Side-chain replacements in a minibinder for 8-oxo-dGTP diphosphatase

The target was a bacterial 8-oxo-dGTP diphosphatase.

Target sequence: MSPARVSQVAVIILFDGEKMLINLRPKQTYFGGWWEWPGGKVEAGESPEQCARRELREEIGLEAGPLTELEKRVVQHPDREVQLTFFMGRLLPGQQAREGALLHRWVLPAEALEYKFLEGSLPTLKRIIEEKLSPPA

Starting binder sequence: SINGYALLSPEDQKDVDEILAEGEPKIGNLTPDQQKEFRETVISYYAFMKKKGLTKEAVRADLKRAFEFAAKIKTDEEFDDLIIQDIINGS

All structures and binding outcomes described here were computed, not measured.

Trial 1 made the replacement Ser1→Val in the binder's N-terminal loop, and the variant ranked lower than the start. Serine had made no consistent contact with the target, and the valine variant could not be placed reliably, so the contacts did not explain the loss. The starting sequence remained the working design.

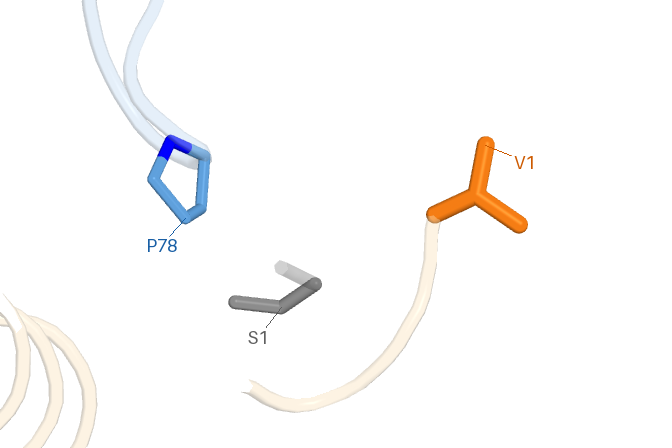
Ser1→Val overlaid on the earlier pose near target Pro78, with the old side chain gray, the new one orange and the target blue. Here and below, any dashes link polar atoms that lie close in one sampled model; the description keeps to bonds found in a majority of the models.

In trial 2, Ile84→Tyr in helix 4 greatly reduced predicted binding. Isoleucine had nestled against target Ser7, Lys41 and Val82, whereas tyrosine left the binding mode uncertain. The space was probably too tight for a long, rigid aromatic side chain.

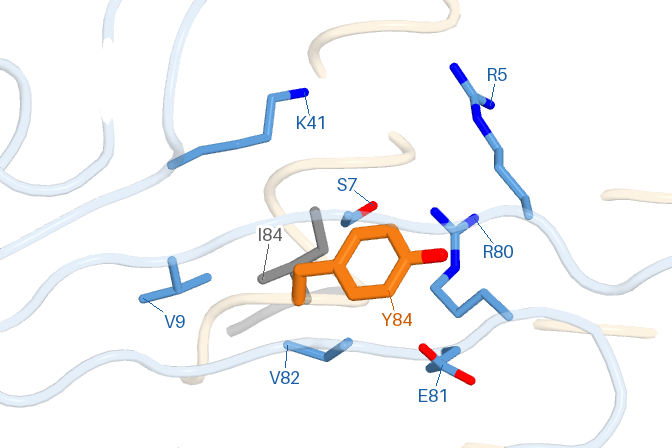
Ile84→Tyr overlaid on the earlier pose, among target residues including Ser7, Lys41 and Val82.

Trial 3 introduced Ile87→Asn, one turn farther along helix 4, and predicted affinity fell steeply. Isoleucine had lain against Val75, His77, Arg80 and Val82 on the target's strands. With asparagine, no dependable complex emerged, suggesting that a polar amide was a poor substitute for hydrocarbon beside the valines.

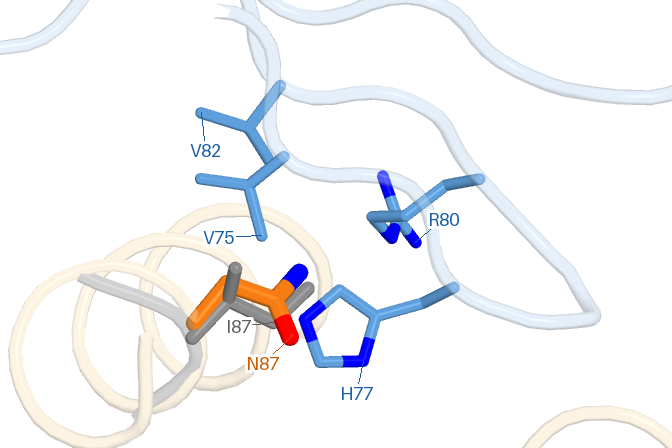
Ile87→Asn beside target Val75, His77, Arg80 and Val82.

Ile87→Glu, in trial 4, ranked far lower than the working design. Glutamate could in principle have paired with target Arg80, but the variant had no well-defined placement. The cost of burying a charge where isoleucine had met Val75 and Val82 likely outweighed any such attraction.

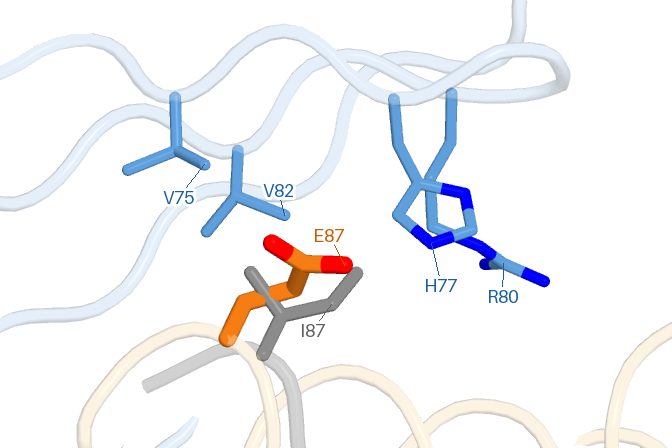
Ile87→Glu with target Val75, His77, Arg80 and Val82.

Trial 5 tested Gly4→Tyr in the N-terminal loop, and predicted binding improved. Glycine had no regular partner, and tyrosine only grazed target His77. Elsewhere, binder Gln85 gained contact with target Phe31 and binder Asn89 gained a hydrogen bond to the backbone of target Gly120, while helix 2 lost packing against target Trp34 and Glu119. With so light a direct contact, the benefit may have been indirect, perhaps through a less flexible loop. Tyr4 joined the working design.

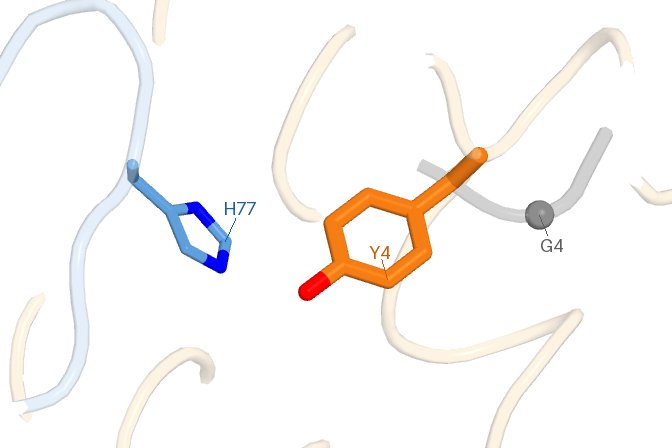
Gly4→Tyr near target His77.

Trial 6 combined Ala66→Lys in helix 3 with Ile87→Leu, and predicted affinity fell sharply. Alanine had rested against target Tyr30 and isoleucine against the strands, but the new complex could not be modelled with confidence. Lysine may have crowded Tyr30, or leucine's different branching may have fitted badly; the pairing left the cause open.

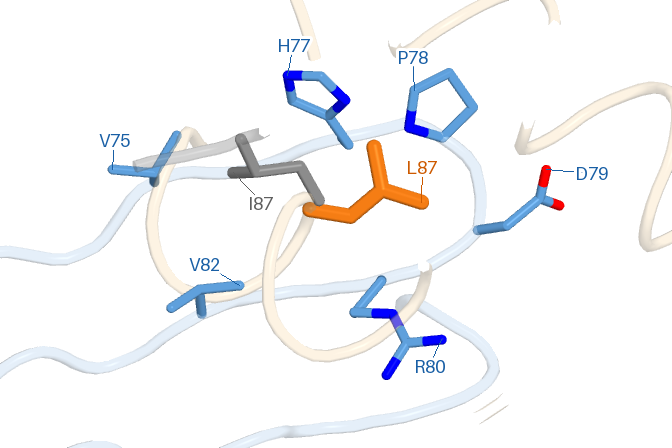
Ile87→Leu overlaid on the earlier pose, among target residues including Val75, His77, Arg80 and Val82.

With Ile87→Tyr in trial 7, predicted binding was much reduced. The ring still met target His77, Arg80 and Val82, but no longer Val75. Binder Ile88 also lost contact with Val82, and binder Asn89 lost a hydrogen bond to target Gly120. The extra bulk apparently disturbed the seating of helix 4.

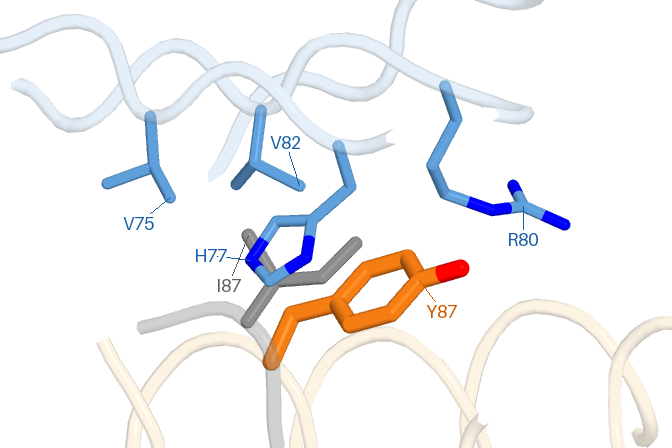
Ile87→Tyr alongside target Val75, His77, Arg80 and Val82.

Trial 8 made Glu37→Asn in helix 2, which ranked far lower. Glutamate had touched target Asp79 and formed a salt bridge with target Arg80. Neutral asparagine hydrogen-bonded to Asp79 instead, and the binder shifted, with its Ile83 losing contact with Arg80 and its Ile84 with target Val82. The salt bridge had probably helped to position the binder, despite the like charge of Asp79 next door.

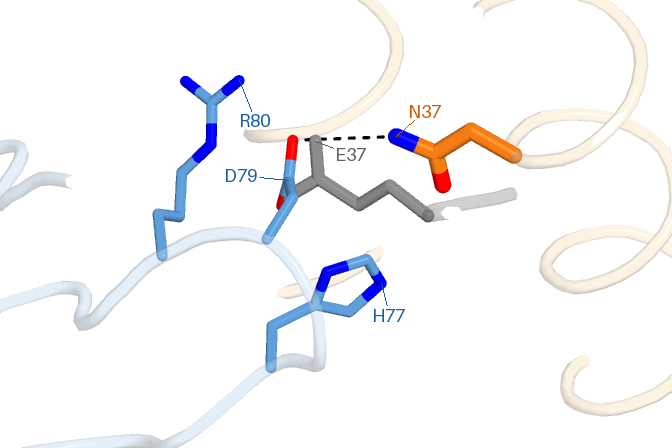
Glu37→Asn near target His77, Asp79 and Arg80.

In trial 9, Gln85→Glu in helix 4 reduced predicted binding. Glutamine had fitted against target Arg25, Tyr30 and Phe31. Glutamate exchanged that packing for a salt bridge with Arg25, and binder Asn89 lost a hydrogen bond to target Gly120. A charged group must shed water to pair up, and here the pairing seemingly did not repay that cost and the lost packing.

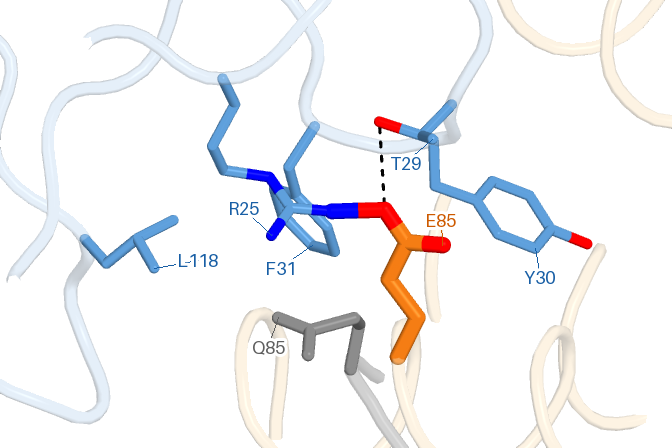
Gln85→Glu among target Arg25, Thr29, Tyr30, Phe31 and Leu118.

Trial 10 paired Ala66→Trp with Ile87→His, and the variant ranked far lower. The old contacts with target Tyr30 and the strands gave way to an uncertain binding mode. Either ring could have been hard to accommodate, although the result agreed with the earlier losses at binder position 87.

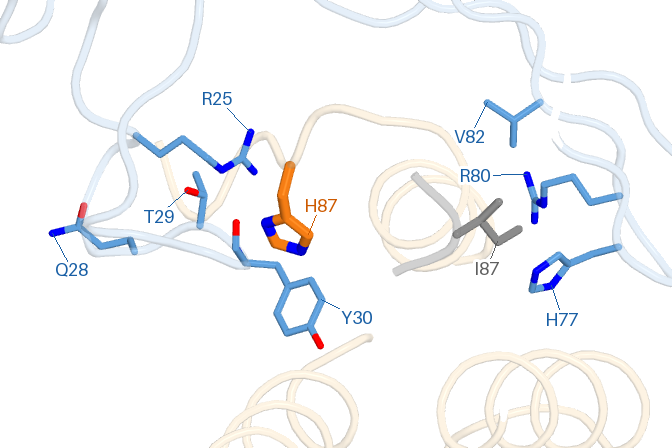
Ile87→His overlaid on the earlier pose, with target residues including Tyr30, His77, Arg80 and Val82.

Glu40→Val in helix 2 and Phe69→Ala in helix 3, combined in trial 11, left predicted binding essentially unchanged. Valine settled against target Pro78, which glutamate had only brushed. Alanine gave up the phenyl ring's packing with target Thr29 and Tyr30 and just reached Gln28, while binder Thr41 gained packing and a hydrogen bond with Tyr30. Gains may have offset losses, and neither replacement was kept.

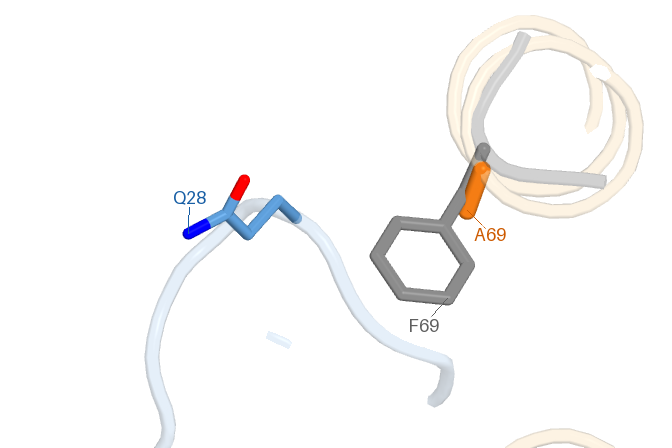
Phe69→Ala near target Gln28, with the old binder overlaid on the new pose.

Trial 12 tested Phe69→Asn alone, and predicted affinity fell. Where phenylalanine had covered target Thr29 and Tyr30, asparagine made only glancing contact with Gln28 and Tyr30. This suggested that the ring supplied useful surface against that target loop, and that its removal in trial 11 might indeed have been compensated.

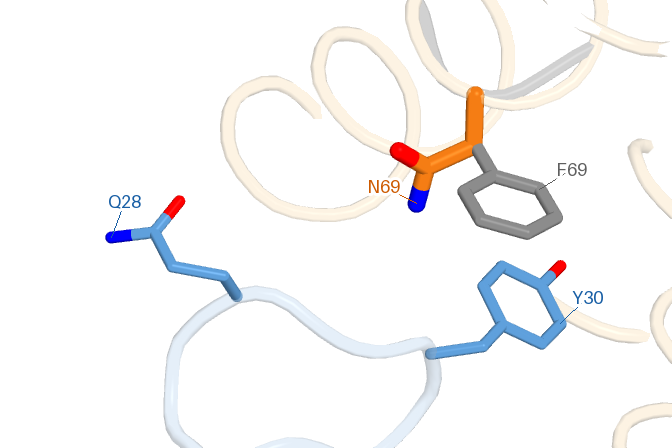
Phe69→Asn near target Gln28 and Tyr30, with the old binder overlaid on the new pose.

After Leu82→Phe in helix 4, in trial 13, predicted affinity rose. Both side chains leaned on target Tyr30, but a flat aromatic ring plausibly matched the tyrosine better than branched leucine did. Binder Thr41 also gained contact with target His77, and binder Asp81 formed a salt bridge with target Lys41. Phe82 was carried forward with Tyr4.

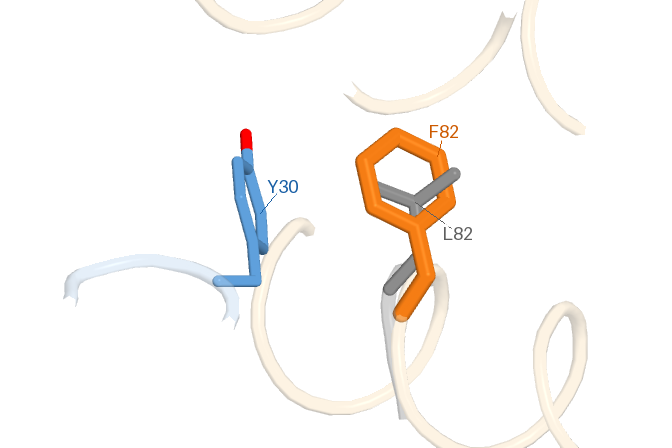
Leu82→Phe beside target Tyr30.

Trial 14 introduced Phe69→Arg, which ranked far lower than the new working design. Arginine hydrogen-bonded to the backbone of target Lys27 and Thr29 and stayed against Thr29, but lost phenylalanine's contact with Tyr30. Hydrogen bonds from a flexible, charged side chain were apparently worth less here than aromatic packing.

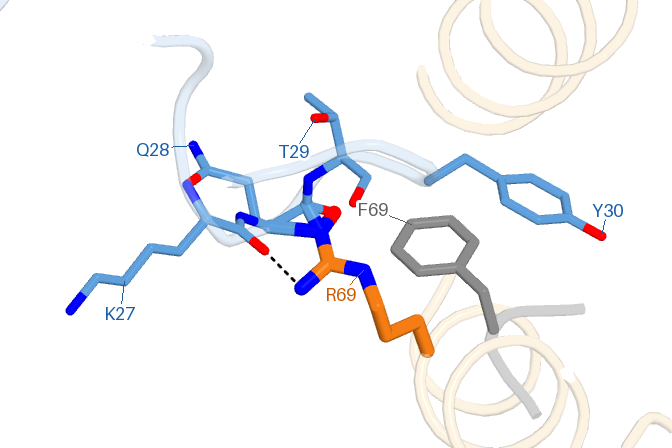
Phe69→Arg with target Lys27, Gln28, Thr29 and Tyr30.

Trial 15 combined Tyr45→Thr in helix 2 with Asp86→Leu in helix 4, and predicted binding improved. Tyr45 had no persistent target contact in the working design, and threonine lightly touched target His77. Leucine kept aspartate's packing against target Tyr30 while giving up its hydrogen bond. Binder Ser44 and Phe48 took over from Thr41 against His77, and binder Tyr4 met target Pro78. A nonpolar neighbor may have suited Tyr30, and the smaller threonine may have let helix 2 settle differently. Neither was tested alone, and both entered the working design.

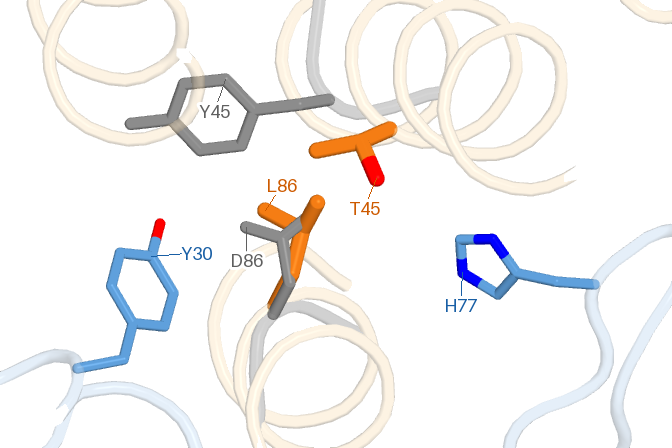
Tyr45→Thr and Asp86→Leu with target Tyr30 and His77.

In trial 16, Phe69→Gln and Asn89→Ala together strongly reduced predicted binding. Glutamine kept contact with target Tyr30 but not Thr29. At the end of helix 4, asparagine had lain against target Phe31 and Leu118 and hydrogen-bonded to the Gly120 backbone, whereas alanine scarcely reached Gly120. Binder Ser44 also lost its hold on target His77. Both replacements removed contacts, so neither could be singled out.

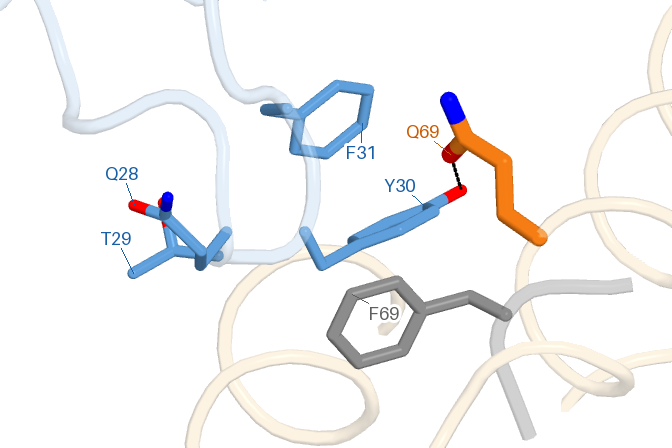
Phe69→Gln near target Gln28, Thr29, Tyr30 and Phe31.

Trial 17 made Ile43→Arg in helix 2 and Ile73→Val in a loop, and the variant ranked about level with the working design. Neither position engaged the target consistently before or after, which probably explained the tolerance. A new contact between binder Arg65 and target Tyr30 brought no evident benefit, and the pair was not kept.

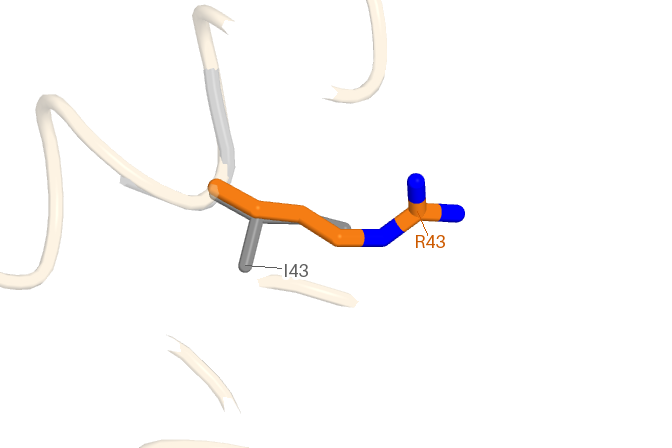
Ile43→Arg, with no target residue close enough to be drawn.

The best design overall was that of trial 15, carrying Gly4→Tyr, Tyr45→Thr, Leu82→Phe and Asp86→Leu. It ranked far higher than the start, and its interface was predicted with confidence.

Final binder sequence: SINYYALLSPEDQKDVDEILAEGEPKIGNLTPDQQKEFRETVISTYAFMKKKGLTKEAVRADLKRAFEFAAKIKTDEEFDDFIIQLIINGS

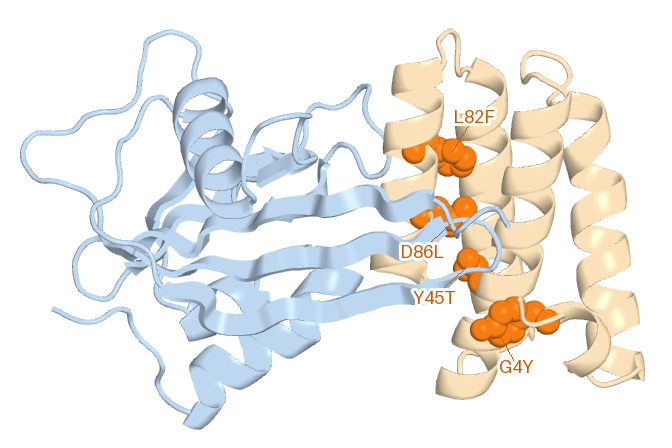
The final complex, with the target pale blue, the binder pale orange and the side chains that differ from the start as orange spheres.

The predictions favored an interface carried by binder helix 4, with compact, branched hydrocarbons against the target's strands. Binder Ile84 met target Ser7, Lys41 and Val82, and binder Ile87 met target Val75, His77, Arg80 and Val82, flanked by the binder's Ile83 and Ile88. Around target Tyr30, they favored aromatic and nonpolar binder residues: Phe69, Phe82 and Leu86, the last tested only alongside Thr45.

The preferred polar contacts included salt bridges from binder Glu37 to target Arg80 and from binder Asp80, which was never varied, to target Arg5, Lys41 and Arg80. Neutral amides served at binder Gln85, beside target Arg25 and Tyr30, and at binder Asn89, which reached the target backbone at Gly120. The binder's Tyr4, Ser44 and Phe48 extended the interface over target His77 and Pro78.

The predictions disfavored tyrosine at binder position 84, polar or aromatic residues at 87, polar or charged substitutes for Phe69, and either removing the charge at 37 or adding a negative one at 85. At positions 37, 69 and 85, keeping the existing salt bridge or packing ranked higher than trading it for a new polar contact.